# Reshaping an antibody against the Piwi-like protein 1 PAZ domain

Our target is the PAZ domain of human Piwi-like protein 1: TVLDFMFNFYHQTEEHKFQEQVSKELIGLVVLTKYNNKTYRVDDIDWDQNPKSTFKKADGSEVSFLEYYRKQYNQEITDLKQPVLVSQPKRRRGPGGTLPGPAMLIPELCYLTG

We start from this antibody Fv, its heavy chain (HC) and light chain (LC) each numbered sequentially: VH: QVQLVQSGAEVKKPGSSVKVSCKASGYISIFSVVSWVRQAPGQGLEWMGRIIPSRGTTNYAQKFQGRVTITADKSTSTAYMELSSLRSEDTAVYYCARWPPWTPRGGSEEYWGQGTTVTVSS VL: QSVLTQPPSASGTPGQRVTISCSGSSSNFDYADVNWYQQLPGTAPKLLIYDDDERERGVPDRFSGSKSGTSASLAISGLQSEDEADYYCAAWIHSLRIWVFGGGIKLTVL

A model of the two together, with the target as the first chain:
């Protein structure tokens, strides 16, 4: 998983340089989500969010990533401190003419491609 | 050894501004998160805001939105907090704090500056 | 926004276990990350517990944190005279990306 990659990379890096150096390795790569087999390019890492972070669903309710993946995909996230990957929509608008929001991905649930 | 060293005490008049500095020493850069927290005499801790210098992003407590500006200078490893339109109730000790970035190892050493006393008197 | 509520004081005797509480609103607190801080007079605060229940490096294991529902707790076992201090909870509100401090609690060791 991308999380396994981050753990292994940590062992090869000075602690205070880890976030910068792992970002250089991950940003621009394509990952595969194991729960729905979709691919995304990693555009950023959000170090302020983790699986306990919340977002608003289309109906306006708030849910954590932890709760969402458990209910929607029957996936149990085990590392609650990992950061969130960000994948920006490219250039197309979704239904209704609005640009889709960024995809927020959990490293534990993603595989590196290549 | 990492240290956070803040600028010296200041006495200000109501309506003026104050800018407090917080310099990190050692090999630690300001690429982590730097927060500002104040404590009025005899009162509790009050979080004011933070900056993530590597991204340039800031977040402020609603109470200080519009009056506080937090900046950082990566070349000098120094963060700054500027509070404008000062009032007597802004009299407090102002602390900077640095939280290290997330790593797989977990654990953290949060560092605090020594505090800067700002007195606002009419 | 919600404030964090702490009782203003607590007390205990050496060797006892004391529990210090912190409460917030259910909508913000259920997903918040809670830190605990110790502050001795005239000094900067010191982080004891982060992420609800993780001890900071160098903090004795007689300090422990927990969180359930709208309440978080700091437990101090084997109470010592040097534990006399002010204790603050702080919550990281993920949706707003801000910290909120509780009002603090003065712990007296009798």
């Amino acid at each position: 998983t991308v999380l396994d990659f981050m753990f292994n990379f940590y062992h090869q890096t000075e602690e205070h340089k880890f976030q910068e150096q792992v970002s250089k390795e991950l940003i621009g790569l394509v990952v595969l989500t194991k729960y729905n087999n979709k691919t995304y390019r990693v555009d950023d890492i959000d170090w302020d969010q983790n699986p306990k972070s919340t977002f608003k669903k289309a109906d306006g309710s708030e849910v954590s990533f932890l709760e969402y993946y458990r209910k929607q995909y029957n996936q149990e996230i085990t590392d609650l401190k990992q950061p969130v990957l960000v994948s920006q929509p490219k250039r197309r608008r979704g239904p209704g003419g609005t640009l889709p929001g960024p995809a927020m991905l959990i490293p534990e649930l993603c595989y590196l491609t290549g | 050894q990492v240290q956070l060293v803040q600028s010296g005490a200041e006495v200000k008049k109501p309506g003026s501004s104050v800018k407090v500095s917080c310099k990190a020493s050692g090999y630690i850069s300001i690429f982590s998160v730097v927060s500002w927290v104040r404590q009025a005499p005899g009162q509790g801790l009050e979080w004011m805001g933070r900056i993530i210098p590597s991204r340039g992003t800031t977040n402020y407590a609603q109470k200080f939105q519009g009056r506080v500006t937090i900046t950082a200078d990566k070349s000098t490893s120094t963060a700054y907090m500027e509070l404008s339109s000062l009032r007597s109730e802004d009299t407090a000790v102002y602390y900077c704090a640095r939280w290290p970035p997330w790593t797989p190892r977990g654990g953290s050493e949060e560092y605090w500056g020594q505090g800067t006393t700002v007195t606002v008197s009419s | 926004q919600s404030v964090l509520t702490q009782p203003p004081s607590a007390s205990g005797t050496p060797g006892q276990r004391v529990t210090i509480s912190c409460s917030g609103s259910s909508s913000n607190f259920d997903y918040a990350d809670v830190n605990w801080y110790q502050q001795l007079p005239g000094t900067a605060p010191k982080l004891l517990i982060y992420d609800d229940d993780e001890r900071e490096r160098g903090v004795p294991d007689r300090f422990s944190g927990s969180k359930s529902g709208t309440s978080a707790s700091l437990a101090i076992s084997g109470l010592q005279s040097e534990d006399e201090a002010d204790y603050y909870c702080a919550a990281w509100i993920h949706s707003l990306r801000i910290w909120v401090f509780g009002g603090g609690i003065k712990l007296t060791v009798l």

Every structure we discuss, and every verdict on binding, comes from a computed prediction rather than a measurement.

## 1. HC T103Y

We begin in CDR-H3, where HC T103 rests against the target's Y10 and F18. If we introduce HC T103Y, what we see is steady predicted binding, so the starting design remains our baseline.

The tyrosine reaches a largely hydrophobic patch that includes target L3, M6, F7, W47 and P83, and its backbone hydrogen-bonds to Q19. But HC W102 loses its own bond to target Q19 and its contacts with M6 and F18. The neighbours may simply be trading jobs.

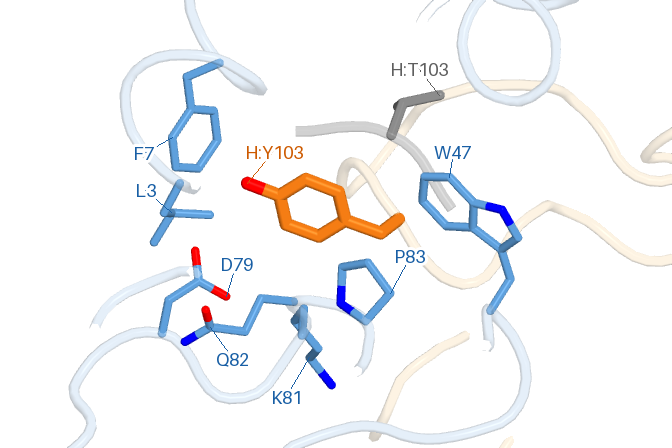
HC T103Y, with the old side chain gray, the new one orange, and target residues including F7, W47 and P83 blue. Throughout, dashed lines are the polar contacts of just the one model drawn; the discussion ignores those that don't recur across predictions.

## 2. HC P104Y

Next door, HC P104 lies against target F7, Y10 and F18. Carrying HC P104Y, the antibody is predicted to bind like the baseline, and we keep the proline.

The new ring touches target L3, F7 and Y10 and hydrogen-bonds to D79 and the Q82 backbone. Meanwhile HC P101 and HC W102 lose contacts with target Q19, which may cancel the gain.

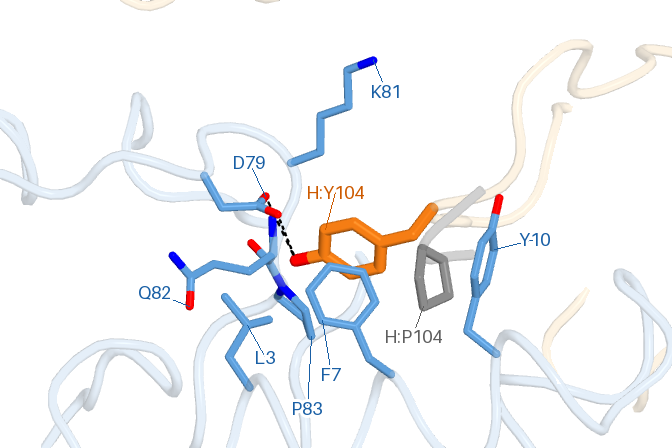
HC P104Y among target L3, F7, Y10, D79 and Q82.

## 3. HC R55H

In CDR-H2, HC R55 forms a salt bridge with target D44 and a hydrogen bond to the I45 backbone. Given HC R55H, the model expects diminished binding, so arginine stays.

We have no reliable pose for this mutant. Histidine is shorter and mostly neutral, so it probably cannot replace arginine along this acidic strand.

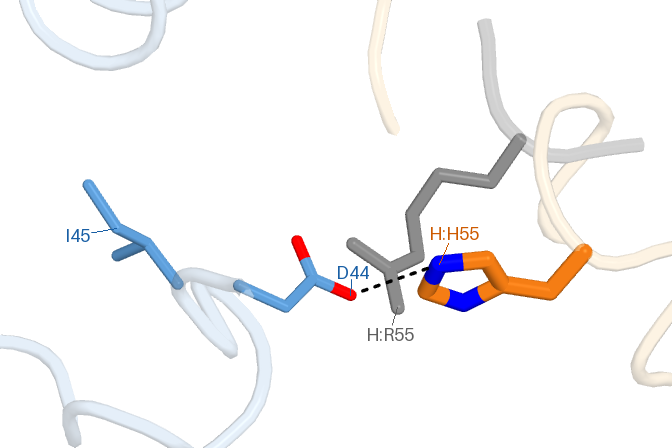
HC R55H with target D44 and I45.

## 4. HC P104D and LC S95Y

Now we pair two swaps. HC P104 sits on the target's aromatic F7, Y10 and F18, while LC S95 only grazes T54 and E62. If we introduce HC P104D and LC S95Y, the prediction is far looser binding, and we keep neither.

The pose is uncertain. Burying a carboxylate among aromatic rings is plausibly costly, but we cannot separate that from adding a bulky tyrosine to CDR-L3.

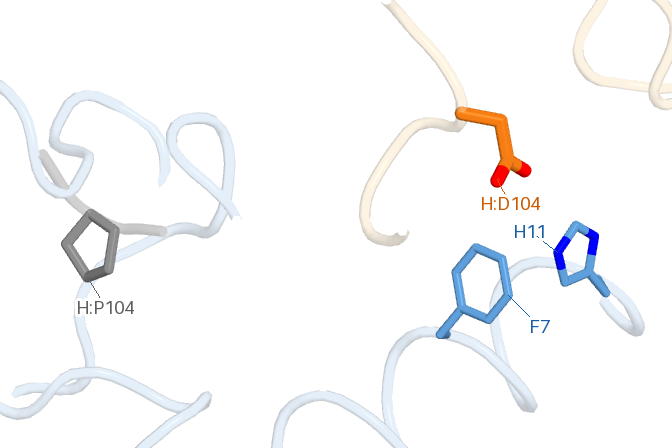
HC P104D with target F7 and H11, the old binder laid onto the new pose.

## 5. LC E54Y and LC R97Q

LC E54, in CDR-L2, pairs with target K81. LC R97, in CDR-L3, pairs with target D48 and touches Q49. Carrying LC E54Y and LC R97Q, the antibody is expected to bind like the baseline, which stands.

The tyrosine still leans on target K81, and the glutamine hardly reaches D48. These salt bridges look dispensable, perhaps because other antibody residues also engage K81 and D48.

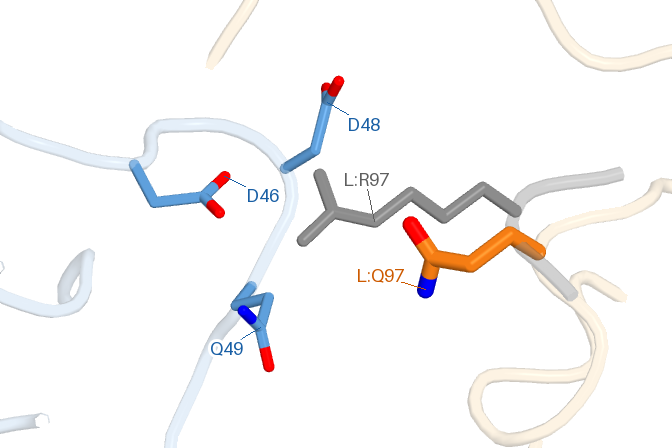
LC R97Q beside target D46, D48 and Q49.

## 6. HC F31K and HC P104I

HC F31, in CDR-H1, just brushes target E20, and HC P104 covers the target's aromatic cluster. Given HC F31K and HC P104I, the model expects unaltered binding, so we carry neither forward.

The lysine makes a salt bridge with target E20, and the isoleucine settles against L3, M6, F7 and P83. However, HC W102 loses target M6 and F18, so again we may be redistributing contact more than adding it.

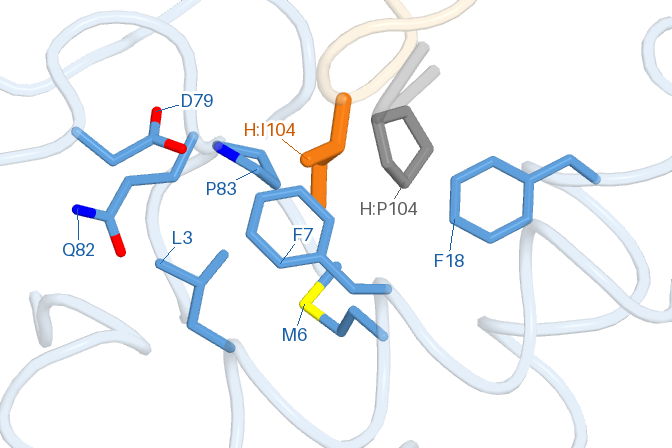
HC P104I among target L3, M6, F7, F18 and P83.

## 7. HC R50Y and HC W102N

HC R50, in CDR-H2, pairs with target D48. HC W102 nestles among target M6, F7, F18, W47 and K81 through P83, hydrogen-bonding to the K81 backbone and, through its own backbone, to Q19. If we introduce HC R50Y and HC W102N, we see far looser predicted binding, and both swaps are dropped.

No dependable structure emerges. A small polar asparagine seems a poor filler for that pocket, although losing the arginine's charge could matter too.

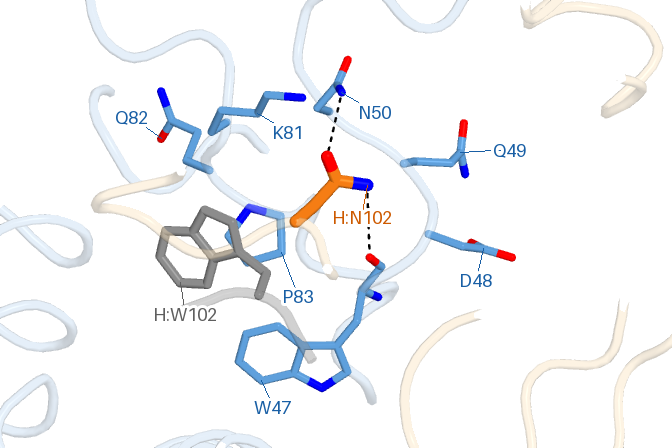
HC W102N with target residues including W47, D48, K81 and P83.

## 8. HC P101S and LC R97H

HC P101 touches target Q19 from CDR-H3, and LC R97 engages target D48 and Q49. Carrying HC P101S and LC R97H, the antibody is predicted to bind worse than the baseline, so we move on without them.

The model cannot place this mutant confidently. Since an earlier mutant tolerates losing LC R97, we might suspect the proline, whose ring restrains the loop, but this pair does not isolate it.

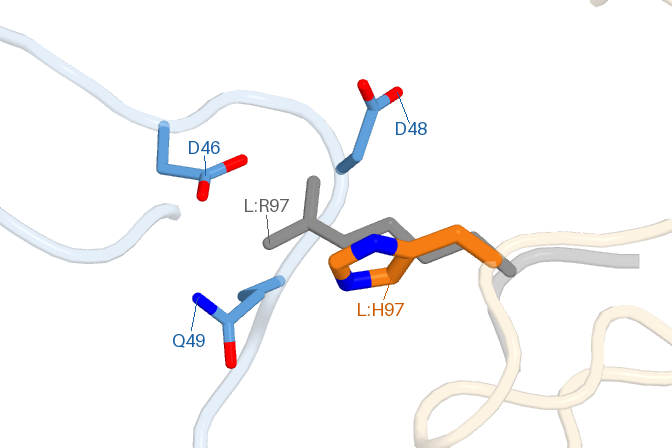
LC R97H with target D46, D48 and Q49.

## 9. HC R105M and LC D33W

HC R105 lies against target Y10, hydrogen-bonds to it and pairs with E15. LC D33, in CDR-L1, pairs with target K52. Given HC R105M and LC D33W, the model expects much the same binding, and the baseline holds.

Methionine lies along target F7, Y10 and H11, and tryptophan along K52, L80 and K81. Added packing may be roughly repaying the lost salt bridges.

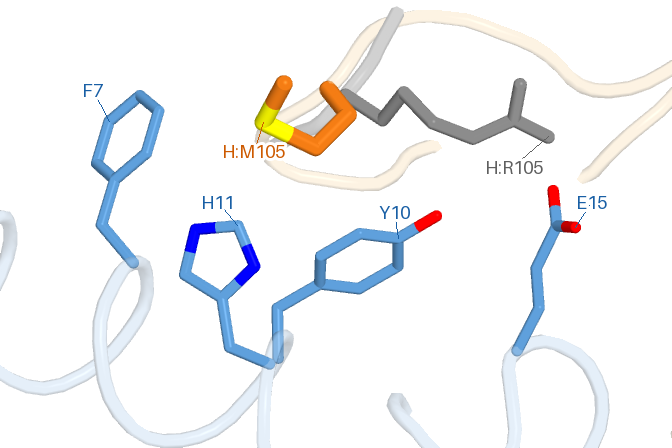
HC R105M beside target F7, Y10, H11 and E15.

## 10. HC P104F

We return to HC P104 and its target partners F7, Y10 and F18. If we introduce HC P104F, predicted binding holds steady, and proline remains.

Phenylalanine keeps those partners and adds target L3 and M6, but HC W102 gives up M6 and HC P101 gives up Q19. This position seems to accept larger hydrophobic groups at its neighbours' expense.

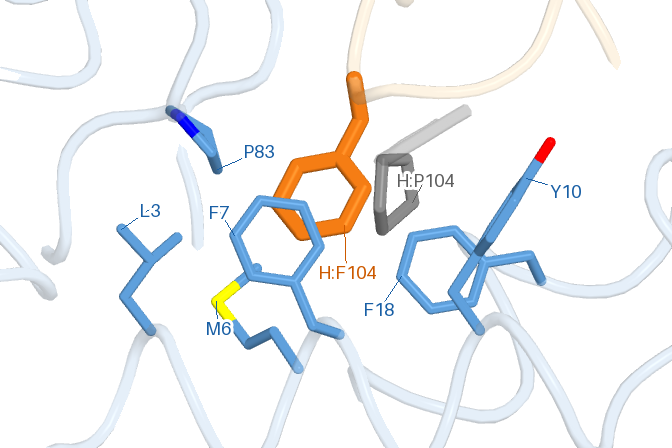
HC P104F among target L3, M6, F7, Y10 and F18.

## 11. HC W102M

Here we change only HC W102, which occupies the pocket lined by target M6, F7, F18, W47 and P83. Carrying HC W102M, the antibody is predicted to bind far worse than the baseline. We keep the tryptophan.

There is no trustworthy pose, but this time the loss belongs to one swap. Hydrophobicity alone is apparently insufficient, and the pocket probably needs the broad, rigid ring that both methionine and asparagine lack.

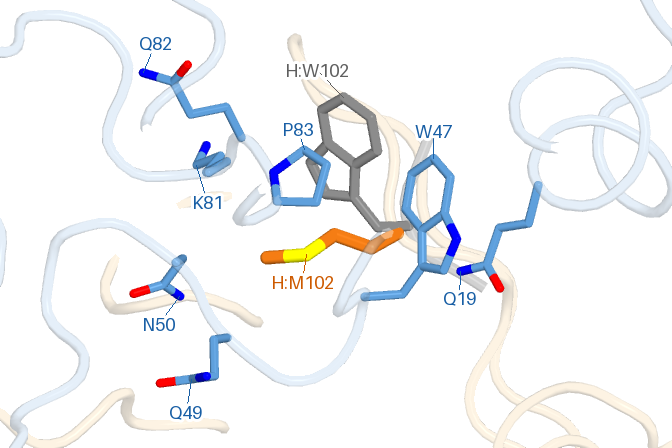
HC W102M with target residues including Q19, W47, K81 and P83.

## 12. HC P101V and HC P104M

HC P101 meets target Q19, and HC P104 meets target F7, Y10 and F18. Given HC P101V and HC P104M, the model expects diminished binding, so both prolines stay.

The geometry is too uncertain to read. Other hydrophobic replacements for HC P104 are tolerated, so suspicion again falls on losing HC P101, though removing both prolines could also loosen the loop.

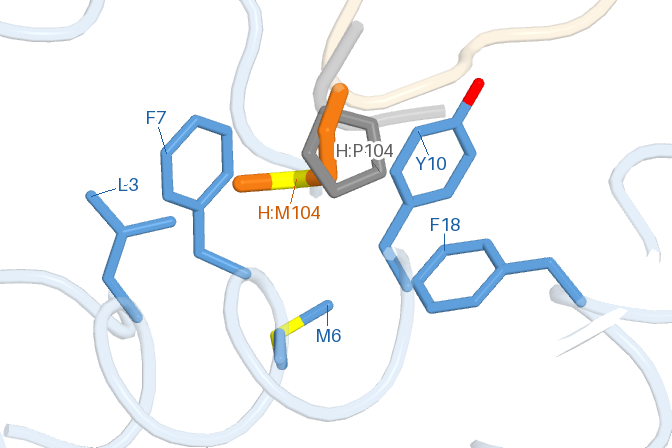
HC P104M with target L3, M6, F7, Y10 and F18.

## 13. HC T103Y and LC N28D

HC T103 touches target Y10 and F18, while LC N28, in CDR-L1, has no lasting target contact. If we introduce HC T103Y and LC N28D, we see steady predicted binding and adopt neither.

This time the tyrosine only skims target Y10 and K81, and the aspartate finds no stable partner. With the same tyrosine modelled so differently in two mutants, we should be wary of trusting either placement.

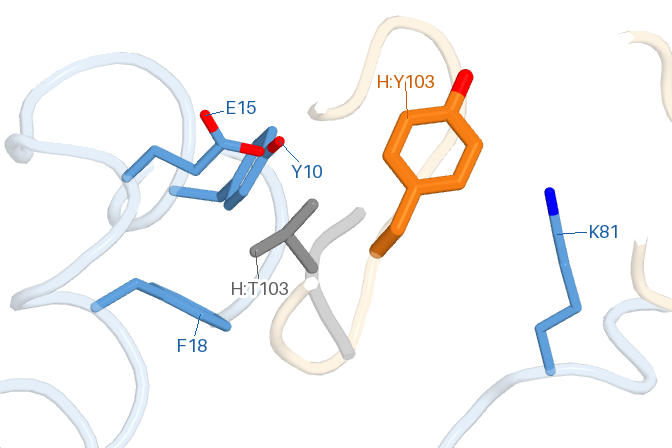
HC T103Y with target Y10, E15, F18 and K81.

## 14. HC F31Y and LC Y31L

HC F31 scarcely reaches target E20. LC Y31, in CDR-L1, rests on target T54 and S64 and hydrogen-bonds to E67. Carrying HC F31Y and LC Y31L, the antibody is predicted to bind far better, and this mutant becomes our baseline.

HC Y31 now presses against target Q19, E20 and W47, while LC L31 touches target K52 and hydrogen-bonds to it through its own backbone. Nearby salt bridges shuffle: LC D33 gains target K81, LC E54 loses it, and LC D52 loses target K52. Tyrosine may suit that partly polar, partly aromatic surface, and leucine may let CDR-L1 settle differently, but neither swap can claim the credit alone.

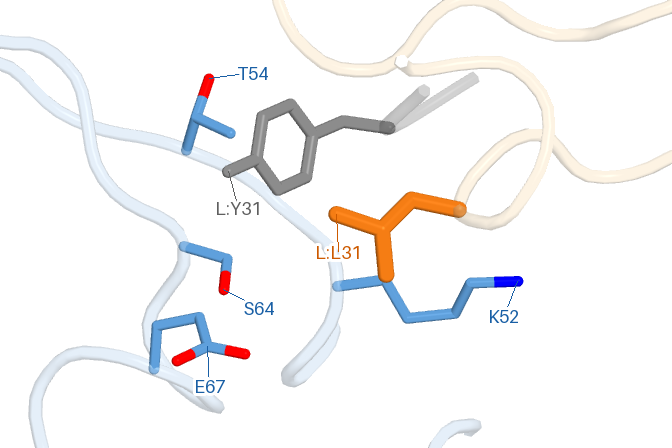
LC Y31L with target K52, T54, S64 and E67.

## 15. LC D51Q

In this baseline, LC D51 in CDR-L2 lies against target K81 and forms a salt bridge with it. Given LC D51Q, the model expects unaltered binding, so aspartate stays.

Glutamine preserves the contact without the charge. New hydrogen bonds elsewhere, including one from HC Y27 to target E20, may offset what is lost.

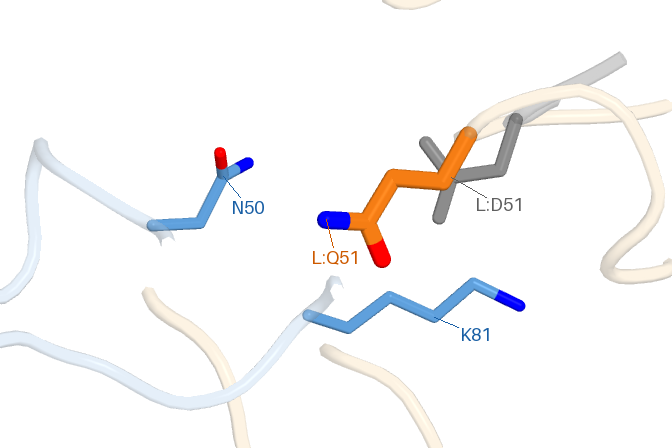
LC D51Q beside target N50 and K81.

## 16. HC I28T and HC E109K

Neither HC I28 in CDR-H1 nor HC E109 in CDR-H3 consistently touches the target in our baseline. If we introduce HC I28T and HC E109K, we see slightly tighter predicted binding, and both go forward.

The new residues make no steady contact either, although HC W102 regains its hydrogen bond to the target's K81 backbone. An indirect effect on the loops is possible, but the contacts do not establish a cause.

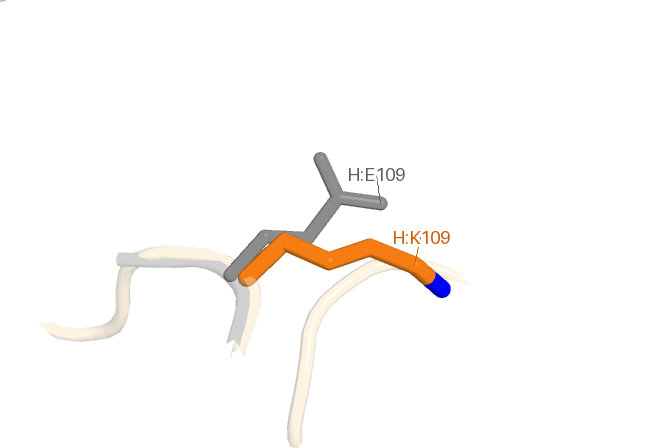
HC E109K, with no target residue close enough to draw.

## 17. HC P101L

Now we change HC P101 by itself, where it rests on target Q19. Carrying HC P101L, the antibody is expected to bind worse than the baseline, so we retain proline.

Leucine contacts target W47 and D48 instead, and HC W102 loses its packing against target M6 and K81. Together with the serine and valine mutants, this suggests that proline helps position the neighbouring tryptophan.

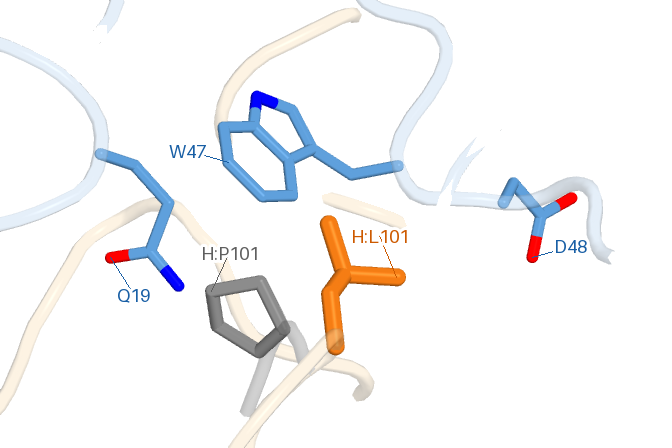
HC P101L with target Q19, W47 and D48.

## 18. HC S54I

HC S54 sits in CDR-H2 without a persistent target partner. Given HC S54I, the model expects slightly improved binding, and the swap joins the baseline.

Isoleucine has no persistent partner either. Over in CDR-H1, HC S29 gains a hydrogen bond to target Q19 and HC I30 meets target E20, while HC W102 loses its bond to the target's K81 backbone. The small benefit is presumably indirect.

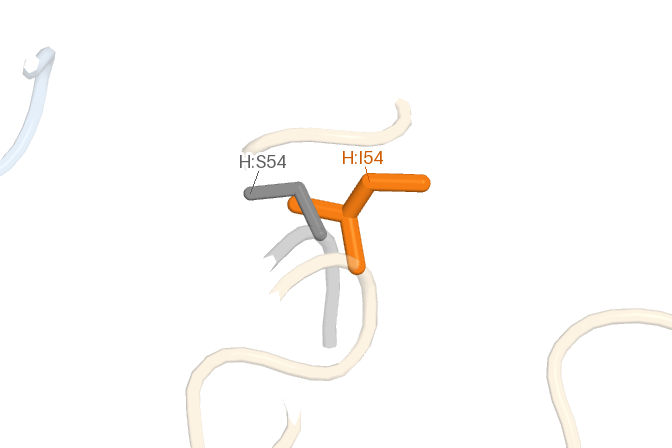
HC S54I, with no target residue near enough to be shown.

## What this target wants

Our best design carries HC I28T, HC F31Y, HC S54I, HC E109K and LC Y31L. Its interface is confidently modelled, and it is predicted to bind far better than the start.

Here is its sequence: VH: QVQLVQSGAEVKKPGSSVKVSCKASGYTSIYSVVSWVRQAPGQGLEWMGRIIPIRGTTNYAQKFQGRVTITADKSTSTAYMELSSLRSEDTAVYYCARWPPWTPRGGSKEYWGQGTTVTVSS VL: QSVLTQPPSASGTPGQRVTISCSGSSSNFDLADVNWYQQLPGTAPKLLIYDDDERERGVPDRFSGSKSGTSASLAISGLQSEDEADYYCAAWIHSLRIWVFGGGIKLTVL

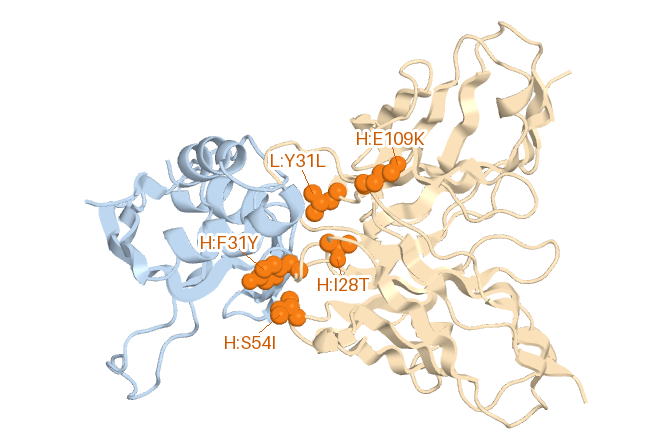
The whole final complex, with the target pale blue, the antibody pale orange and the side chains that differ from the start as orange spheres.

Above all, the predictions favor a broad aromatic anchor, HC W102, in the target pocket around M6, F7, F18, W47 and P83, with the rigid HC P101 beside it. They also favor a long, positive side chain, HC R55, facing target D44. The largest gain comes from HC Y31 against target Q19, E20 and W47, together with LC L31 beside target K52.

Around this core, the best design keeps complementary charges: HC R50 at target D48, HC R105 at target E15, and acidic LC residues at target K52 and K81. Several of the outer salt bridges can be exchanged with little predicted effect.

The predictions steer us away from shrinking the anchor, replacing the proline before it or shortening HC R55, and more tentatively from putting a negative charge against target F7, Y10 and F18. Extra bulk in place of HC T103 or HC P104 brings no predicted gain, so they favor a CDR-H3 that leaves its tryptophan undisturbed.